Editing a minibinder against a sigma-70 region 2 domain

How can a small helical protein grip a surface that mixes very short side chains with bulky nonpolar ones and flexible positive charges? That is the problem posed by this largely helical site on an RNA polymerase sigma-70 region 2 domain-containing protein from a Verrucomicrobiota bacterium. All structures and binding outcomes here are computed, and none is measured.

Target sequence: MDNHEQFTRRWTEAQPIVAGYINAVVADFQEAEDLLQNVAVILLRKFPEYDAQRPFVAWAIGIAKREVLMARRHHARNFLCYPTIAMDNKNVIDNRGHR

Starting binder, 89 residues: MEESLEKLREKIVKLIIKVADEIEDLDPENHKENIKKLRKDFRELQRALNELEPRVDGESEREEFRIIRFLLKMAQKMIEYLERLVEEQ

Structure prediction before any mutation:
Amino acid sequence: MDNHEQFTRRWTEAQPIVAGYINAVVADFQEAEDLLQNVAVILLRKFPEYDAQRPFVAWAIGIAKREVLMARRHHARNFLCYPTIAMDNKNVIDNRGHR
Amino acid sequence: MEESLEKLREKIVKLIIKVADEIEDLDPENHKENIKKLRKDFRELQRALNELEPRVDGESEREEFRIIRFLLKMAQKMIEYLERLVEEQ
């Protein structure tokens, strides 16, 4: 069984579980789909390093959790300086929108 | 009613996070007890969803209810996977 076929089998099992997690914690559908694609790309790239003694789904969930945390950190930085207060909107704008 | 739907959604999301955590790293001493608790939490949330369904009114609440039903279905699939994972260990 070639490497692509082995990865495809394992990802087919994992994808519904990973998608369930991402859809629960990421409200925007397009962002969730983008994250799911990113997770798949990362898993494929790292597949030669995959420890077969660990369930693939367990490894995939771990990567998905990290990708969600990274995405949330980006959003949190942009929005935590924002609401209600004489907060400096530059923190939000300087991260993305000095346009 | 919107507060009830939002609280139910929050609880389902918390359940999914707990299930994902257990899938990622099974607790070697407590995984069977943990899974029983997750299944109990799921059944309680399913009952809550069923109790709210006839009271859902208006397009905004119907859309939120659809999302909540979807998330609970995902939680069910994730718990079923976790149960199979433990049986194969």

The binder meets the target with helices 1 and 3. In each round, a script makes edits to the best design so far, always on the binder.

Round 1 makes A20Y and M78P, and the variant is predicted to bind far more weakly. On helix 1, Ala20 touches only target Tyr21, whereas tyrosine also reaches target Ile17 and Ile61 and adds hydrogen bonding. On helix 3, proline gives up most of Met78's packing against target Ile17 and Gly20. The binder shifts and loses contacts with target Asn23, Ala24 and Val25. Proline may distort the helix, or tyrosine may wedge the surfaces apart.

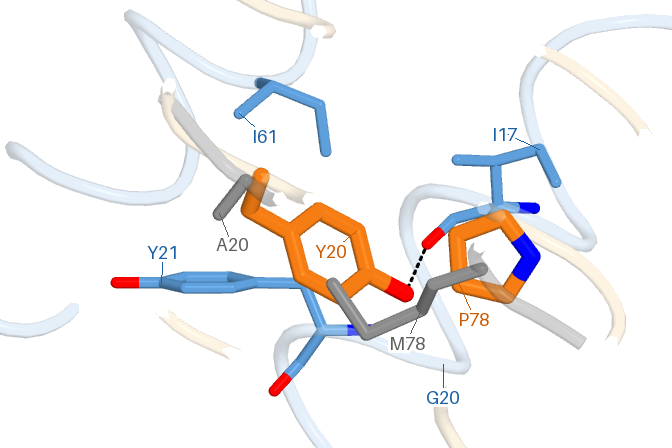
A20Y and M78P near target Ile17, Gly20, Tyr21 and Ile61, with the old binder laid onto the new pose, old side chains gray, new ones orange and target residues blue. In every panel, a dashed line is a polar contact in that particular model; some don't hold up in repeat predictions, and the text doesn't count them.

In round 2, K77W and M78L make the modelled interface deteriorate sharply. Lys77 grazes target Ile17, but tryptophan finds no lasting partner. Leu78 keeps target Ile17 while losing Gly20, and binder Phe70 leaves target Asn23. Branched leucine may lack methionine's reach toward the backbone exposed at glycine, though the tryptophan could also be responsible.

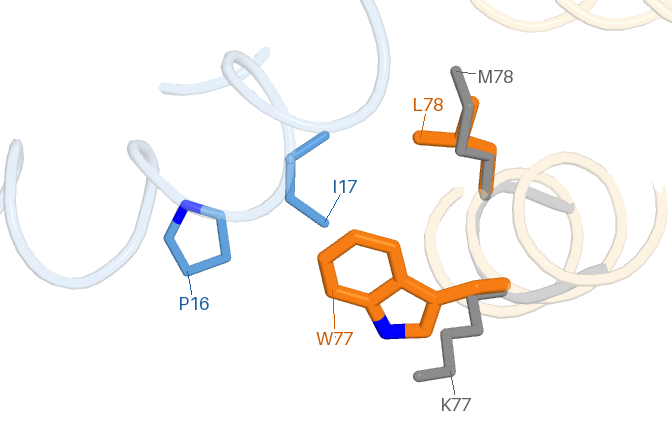
M78L and K77W beside target Pro16 and Ile17, with the old binder laid onto the new pose.

Round 3 tries Y81D and L85I, giving a design much less likely to bind, by the model. Beforehand, Tyr81 covers target Ile17 and Val57, and Leu85 rests on target Pro55. The variant cannot be placed reliably, so its contacts are unknown. Bringing a charged aspartate out of water onto this nonpolar patch is plausibly costly.

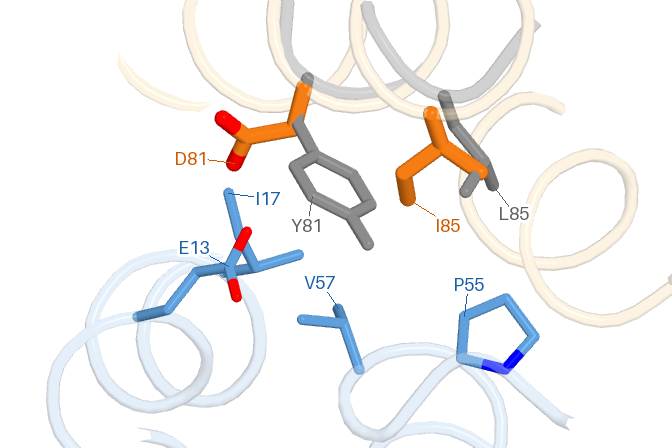
Y81D and L85I laid onto the earlier pose, near target Ile17, Pro55 and Val57.

R9D and E24D, in round 4, are expected to reduce affinity greatly. Arg9 only brushes target Ala27, while Glu24 forms salt bridges with target Arg54 and Lys65 and lies against Gly62. Again no trustworthy pose emerges. Aspartate is shorter than either original residue and less suited to a helix, which may unsettle helix 1.

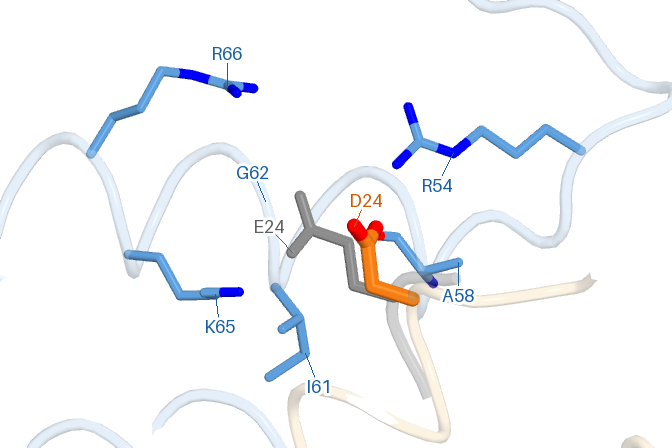
E24D laid onto the earlier pose, near target Arg54, Gly62 and Lys65.

Round 5 brings L71I and Q89E, which are predicted to diminish binding. Ile71 meets target Ala24 as leucine does, and the binder's last residue has no stable contact in either form. The binder moves, gaining target Ile61 and Arg66 but separating Val13 from target Ala24 and Met78 from target Gly20. Isoleucine's branch near the backbone may change how helix 3 sits.

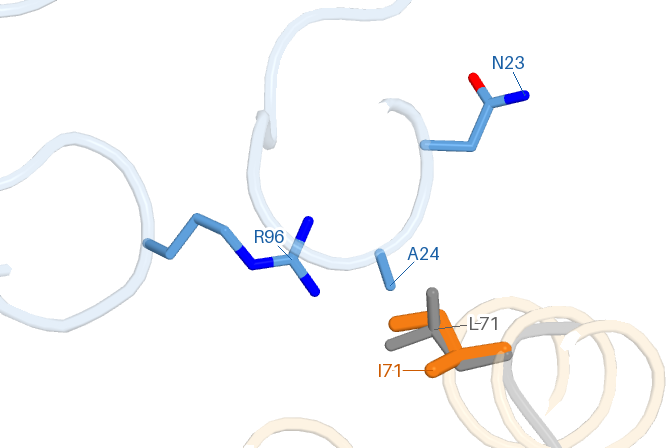
L71I near target Asn23, Ala24 and Arg96, with the old binder laid onto the new pose.

With A20I and E24W in round 6, the modelled interface deteriorates badly. Ile20 adds target Ile61 to alanine's contact with Tyr21. Trp24 trades glutamate's salt bridges for packing on target Ala58, Ile61 and Gly62. Binder Ile23 and Leu71 both change partners, suggesting that two enlarged side chains a turn apart crowd the interface.

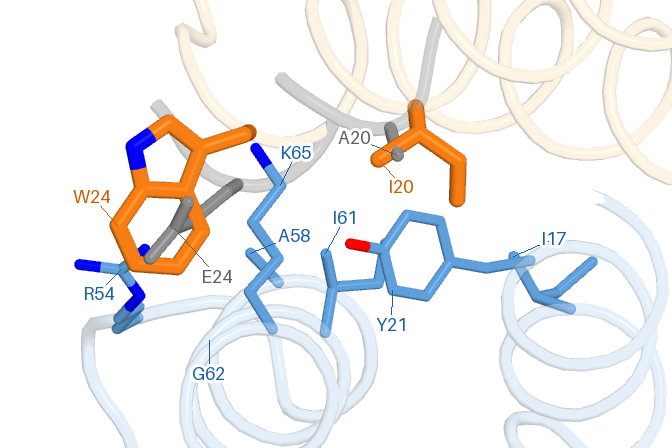
E24W and A20I among target Tyr21, Ala58, Ile61 and Gly62.

Round 7 pairs V13L with K77A, and the result is predicted to bind much more weakly. Leu13 keeps valine's contact with target Ala24, and Ala77, like lysine, skims target Ile17. Target Asn23 now meets binder Met74 instead of Phe70. These small differences do not explain so large a loss.

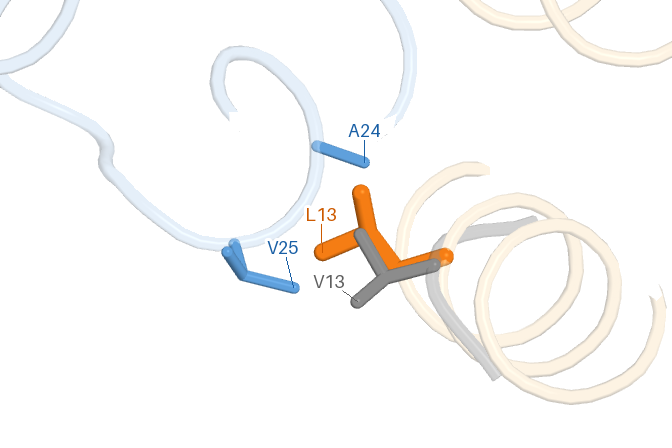
V13L beside target Ala24 and Val25.

Round 8 pairs I16V with E24F, and the result is predicted to bind more tightly. Val16 retains isoleucine's contact with target Ala24 and adds Tyr21. Phe24 gives up glutamate's salt bridges, lies against target Arg54 and Gly62, and hydrogen bonds to that arginine through its own backbone. A flat ring may cover this surface more profitably than an exposed charge, although neither edit is tested alone. Both are carried forward, the first changes to be kept.

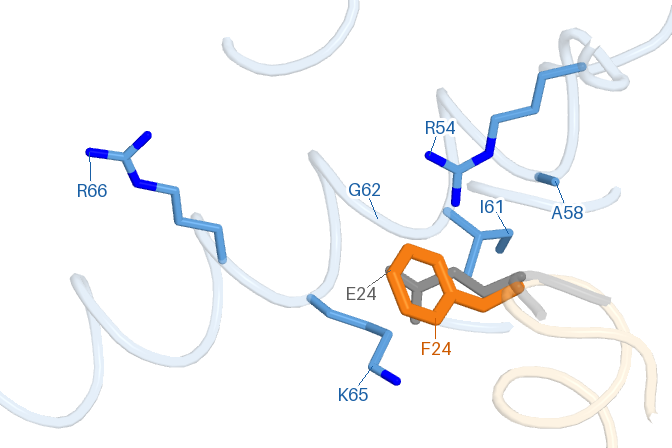
E24F near target Arg54, Gly62 and Lys65.

In round 9, E6Q and F24D are expected to reduce affinity. Binder position 6 has no steady partner before or after. Asp24 forms salt bridges with target Arg54 and Lys65, but the ring's packing disappears and binder Met78 loses target Ile17 and Gly20. Charge pairing seems a poor exchange for those contacts.

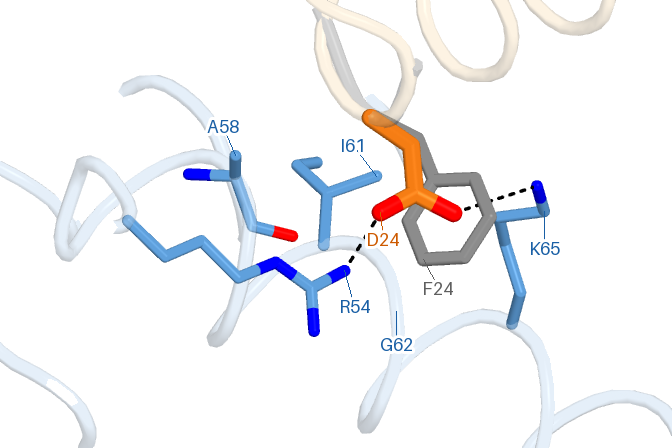
F24D with target Arg54, Gly62 and Lys65.

Round 10 combines E10R with F24D, leaving the design far less likely to bind, by the model. Neither Glu10 nor Arg10 holds the target here. Asp24 again replaces the ring's contacts with bridges to target Arg54 and Lys65, and Met78 again leaves target Gly20. Why the loss exceeds that of round 9 is unclear from the contacts.

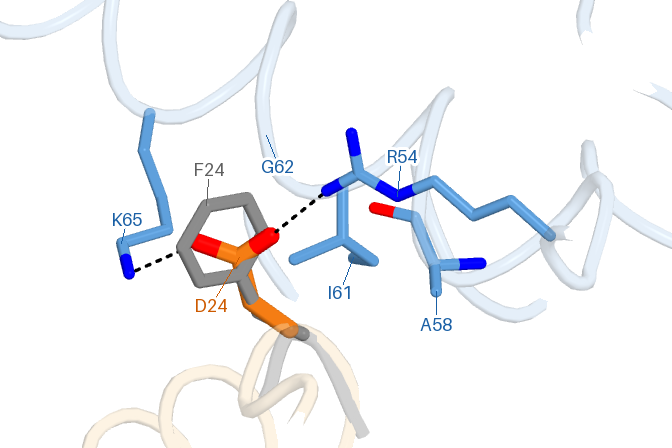
F24D among target Arg54, Ala58, Ile61 and Lys65.

F24N and Y81F, in round 11, are predicted to diminish binding greatly. Phe81 preserves tyrosine's contacts with target Ile17 and Val57. Asn24 hydrogen bonds to the backbone of target Ala58 but loses Arg54 and Gly62. Given the aspartate results, a short polar residue at binder position 24 is the likelier cause, though the missing tyrosine hydroxyl may contribute.

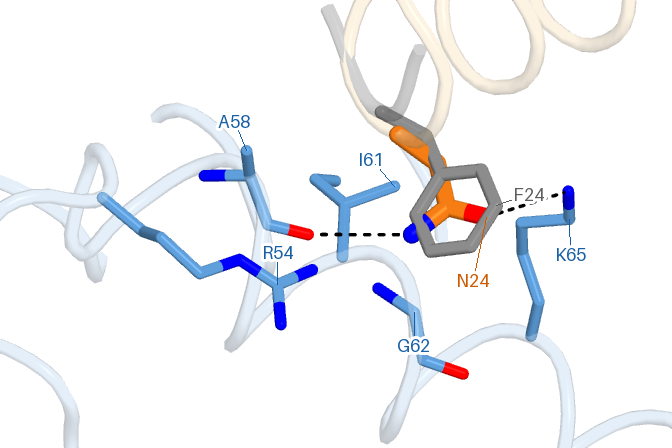
F24N near target Arg54, Ala58 and Gly62.

Round 12 makes K32A and M74G, and the modelled interface improves. Binder position 32, on helix 2, stays out of steady contact. Met74 lies against target Gly20, whereas glycine hardly reaches it. The binder resettles, and its Leu71 gains target Asn23. Removing bulk opposite the target's glycine may let the helices nest better, but alanine's preference for helices could also help at position 32. Both edits join the best design so far.

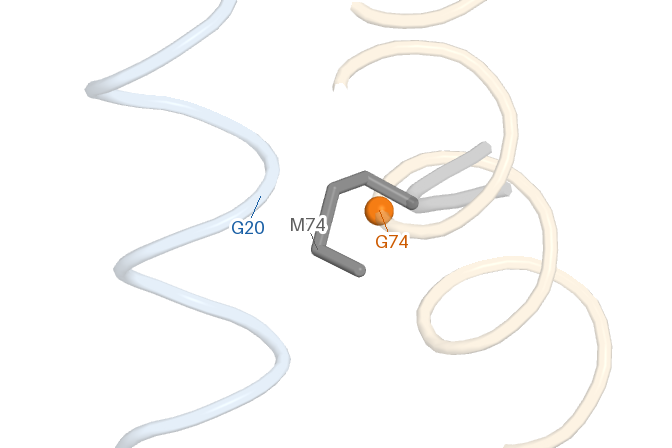
M74G opposite target Gly20.

In round 13, E6Q and L38F leave predicted binding about the same. Although the pose moves, neither binder position, on helices 1 and 2 respectively, engages the target before or after, which probably explains the tolerance. Neither edit is kept.

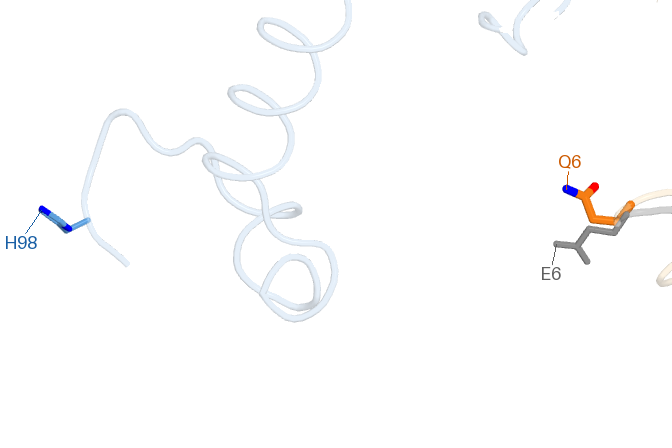
E6Q with target His98.

Round 14 tries E63T and K77I on helix 3, with little change in expected affinity. Binder position 63 remains without a partner. Ile77 packs against target Pro16, where lysine only brushes Pro16 and Ile17. The added nonpolar contact brings no evident benefit, and the edits are dropped.

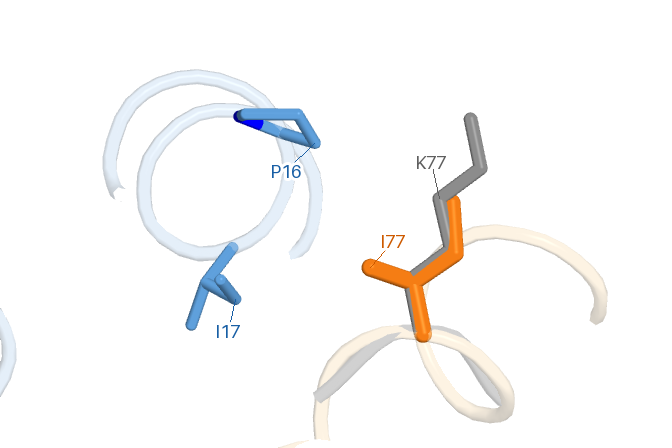
K77I beside target Pro16 and Ile17.

With E10R and Y81A in round 15, the modelled interface holds roughly level. Glu10 touches target Arg96 in the best design so far, and arginine loses that contact. Ala81 keeps target Ile17 but releases Val57, which binder Leu85 picks up as the pose shifts. That compensation may make the ring dispensable, and it suggests that round 3 involves more than lost bulk. Both edits are set aside.

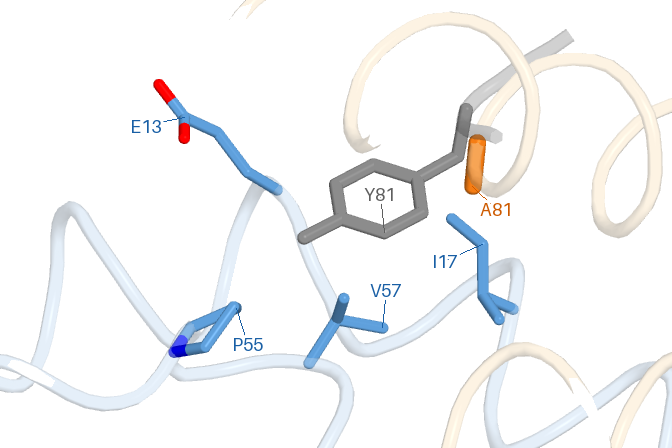
Y81A near target Ile17, Pro55 and Val57.

Round 16 introduces F24M and L85V, and the design is about as likely to bind, by the model. Met24 leaves target Arg54 and lies along Ile61, Gly62 and Lys65, while the shorter Val85 loses target Pro55. A flexible nonpolar chain appears able to stand in for the ring. The best design so far is unchanged.

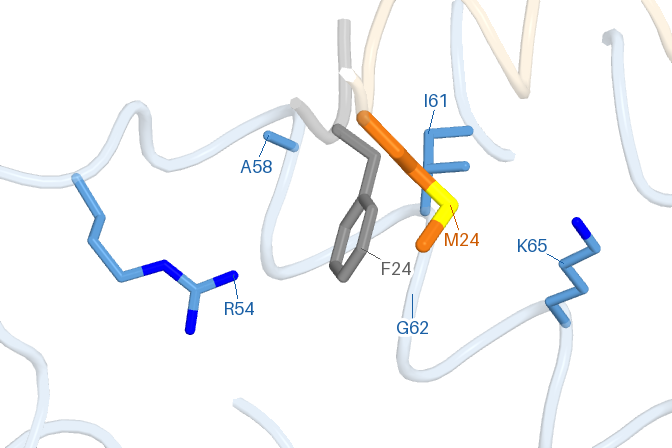
F24M among target Arg54, Ile61, Gly62 and Lys65.

A20M and F24D, in round 17, are expected to reduce affinity severely. Met20 extends beyond target Tyr21 to Ile61 and Lys65, and Asp24 exchanges the ring's packing for a salt bridge with target Arg54. The binder shifts, and its Ile23 loses target Val57. Aspartate is already suspect, but the same contact vanishes in round 6, so crowding at position 20 may add to the damage.

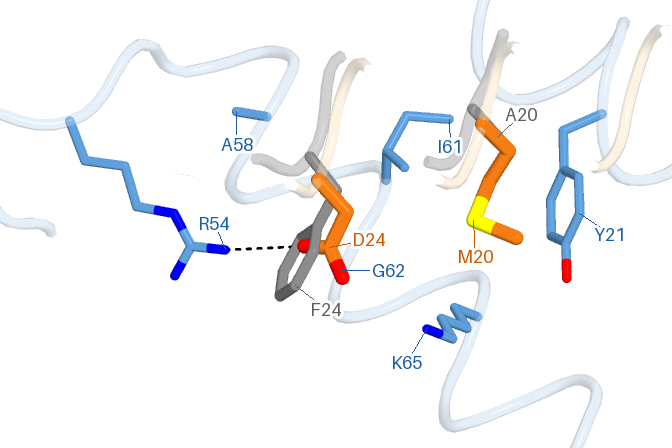
F24D and A20M near target Tyr21, Arg54, Ile61 and Lys65.

Round 18 makes E10D and F24I, and the variant is predicted to bind about as tightly. Asp10 loses glutamate's contact with target Arg96. Ile24 keeps target Gly62 and meets Ile61 in place of Arg54. As with methionine, nonpolar coverage seems to matter more than aromaticity. The edits are not retained.

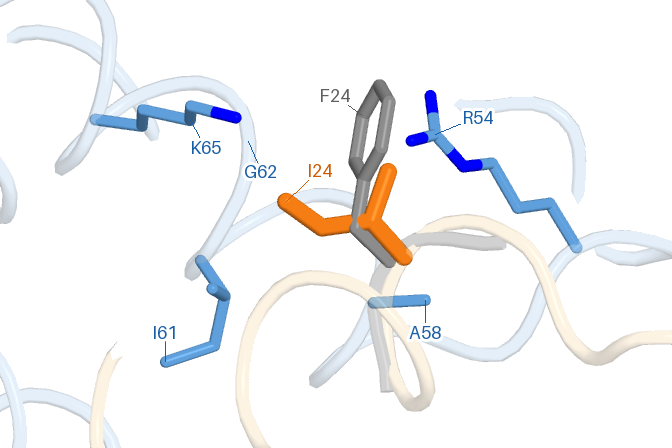
F24I beside target Arg54, Ile61 and Gly62.

In round 19, V13L and L71M are predicted to diminish binding. Leu13 presses on target Val25, which valine only grazes, and Met71 keeps target Ala24 but loses Asn23. The pose shifts, parting binder Ile17 from target Val25 and binder Met78 from target Gly20. The longer side chains may push their neighbours off the target helix.

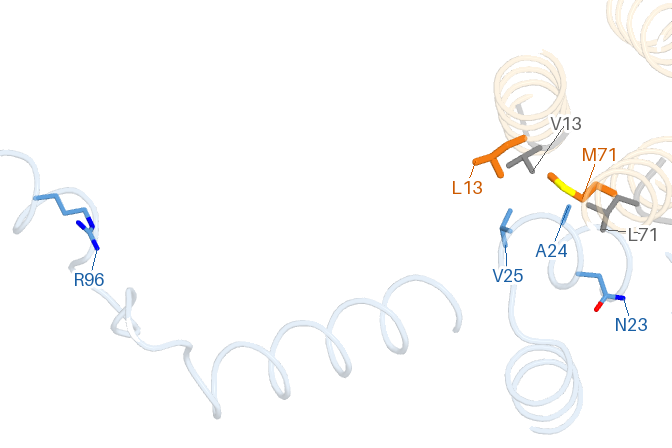
V13L and L71M near target Asn23, Ala24 and Val25.

The best design overall comes from round 12 and carries I16V, E24F, K32A and M74G. It is predicted to bind more tightly than the start, with a confidently modelled interface.

Final binder: MEESLEKLREKIVKLVIKVADEIFDLDPENHAENIKKLRKDFRELQRALNELEPRVDGESEREEFRIIRFLLKGAQKMIEYLERLVEEQ

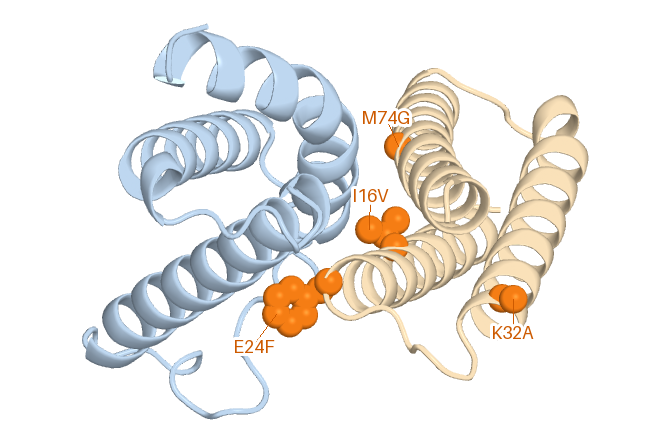
The whole final complex, with the target pale blue, the binder pale orange and side chains that differ from the start as orange spheres.

The predictions favor a mostly nonpolar face spread over two helices. On binder helix 1, Val16 and Ala20 meet target Tyr21, Ile17 meets target Val25, Ile23 meets target Val57, and Asp21 supplies a salt bridge to target Lys65. Position 24 suits phenylalanine over target Gly62, with methionine or isoleucine apparently comparable. On binder helix 3, Phe70 and Leu71 cover the region around target Asn23, and Met78 spans target Ile17, Gly20 and Tyr21. Binder Tyr81 and Leu85 extend the face, and each appears to tolerate a smaller nonpolar residue.

The predictions also favor keeping binder positions 20 and 74 small, as alanine and glycine. They argue against aspartate or asparagine at 24, aspartate at 81, leucine at 13, and the replacements tried for Leu71 and Met78, although each of these lessons is inferred from paired edits. Several variants gain contacts yet are predicted to bind more weakly, so added bulk is best avoided where it displaces packing along the target helix from Ile17 to Val25.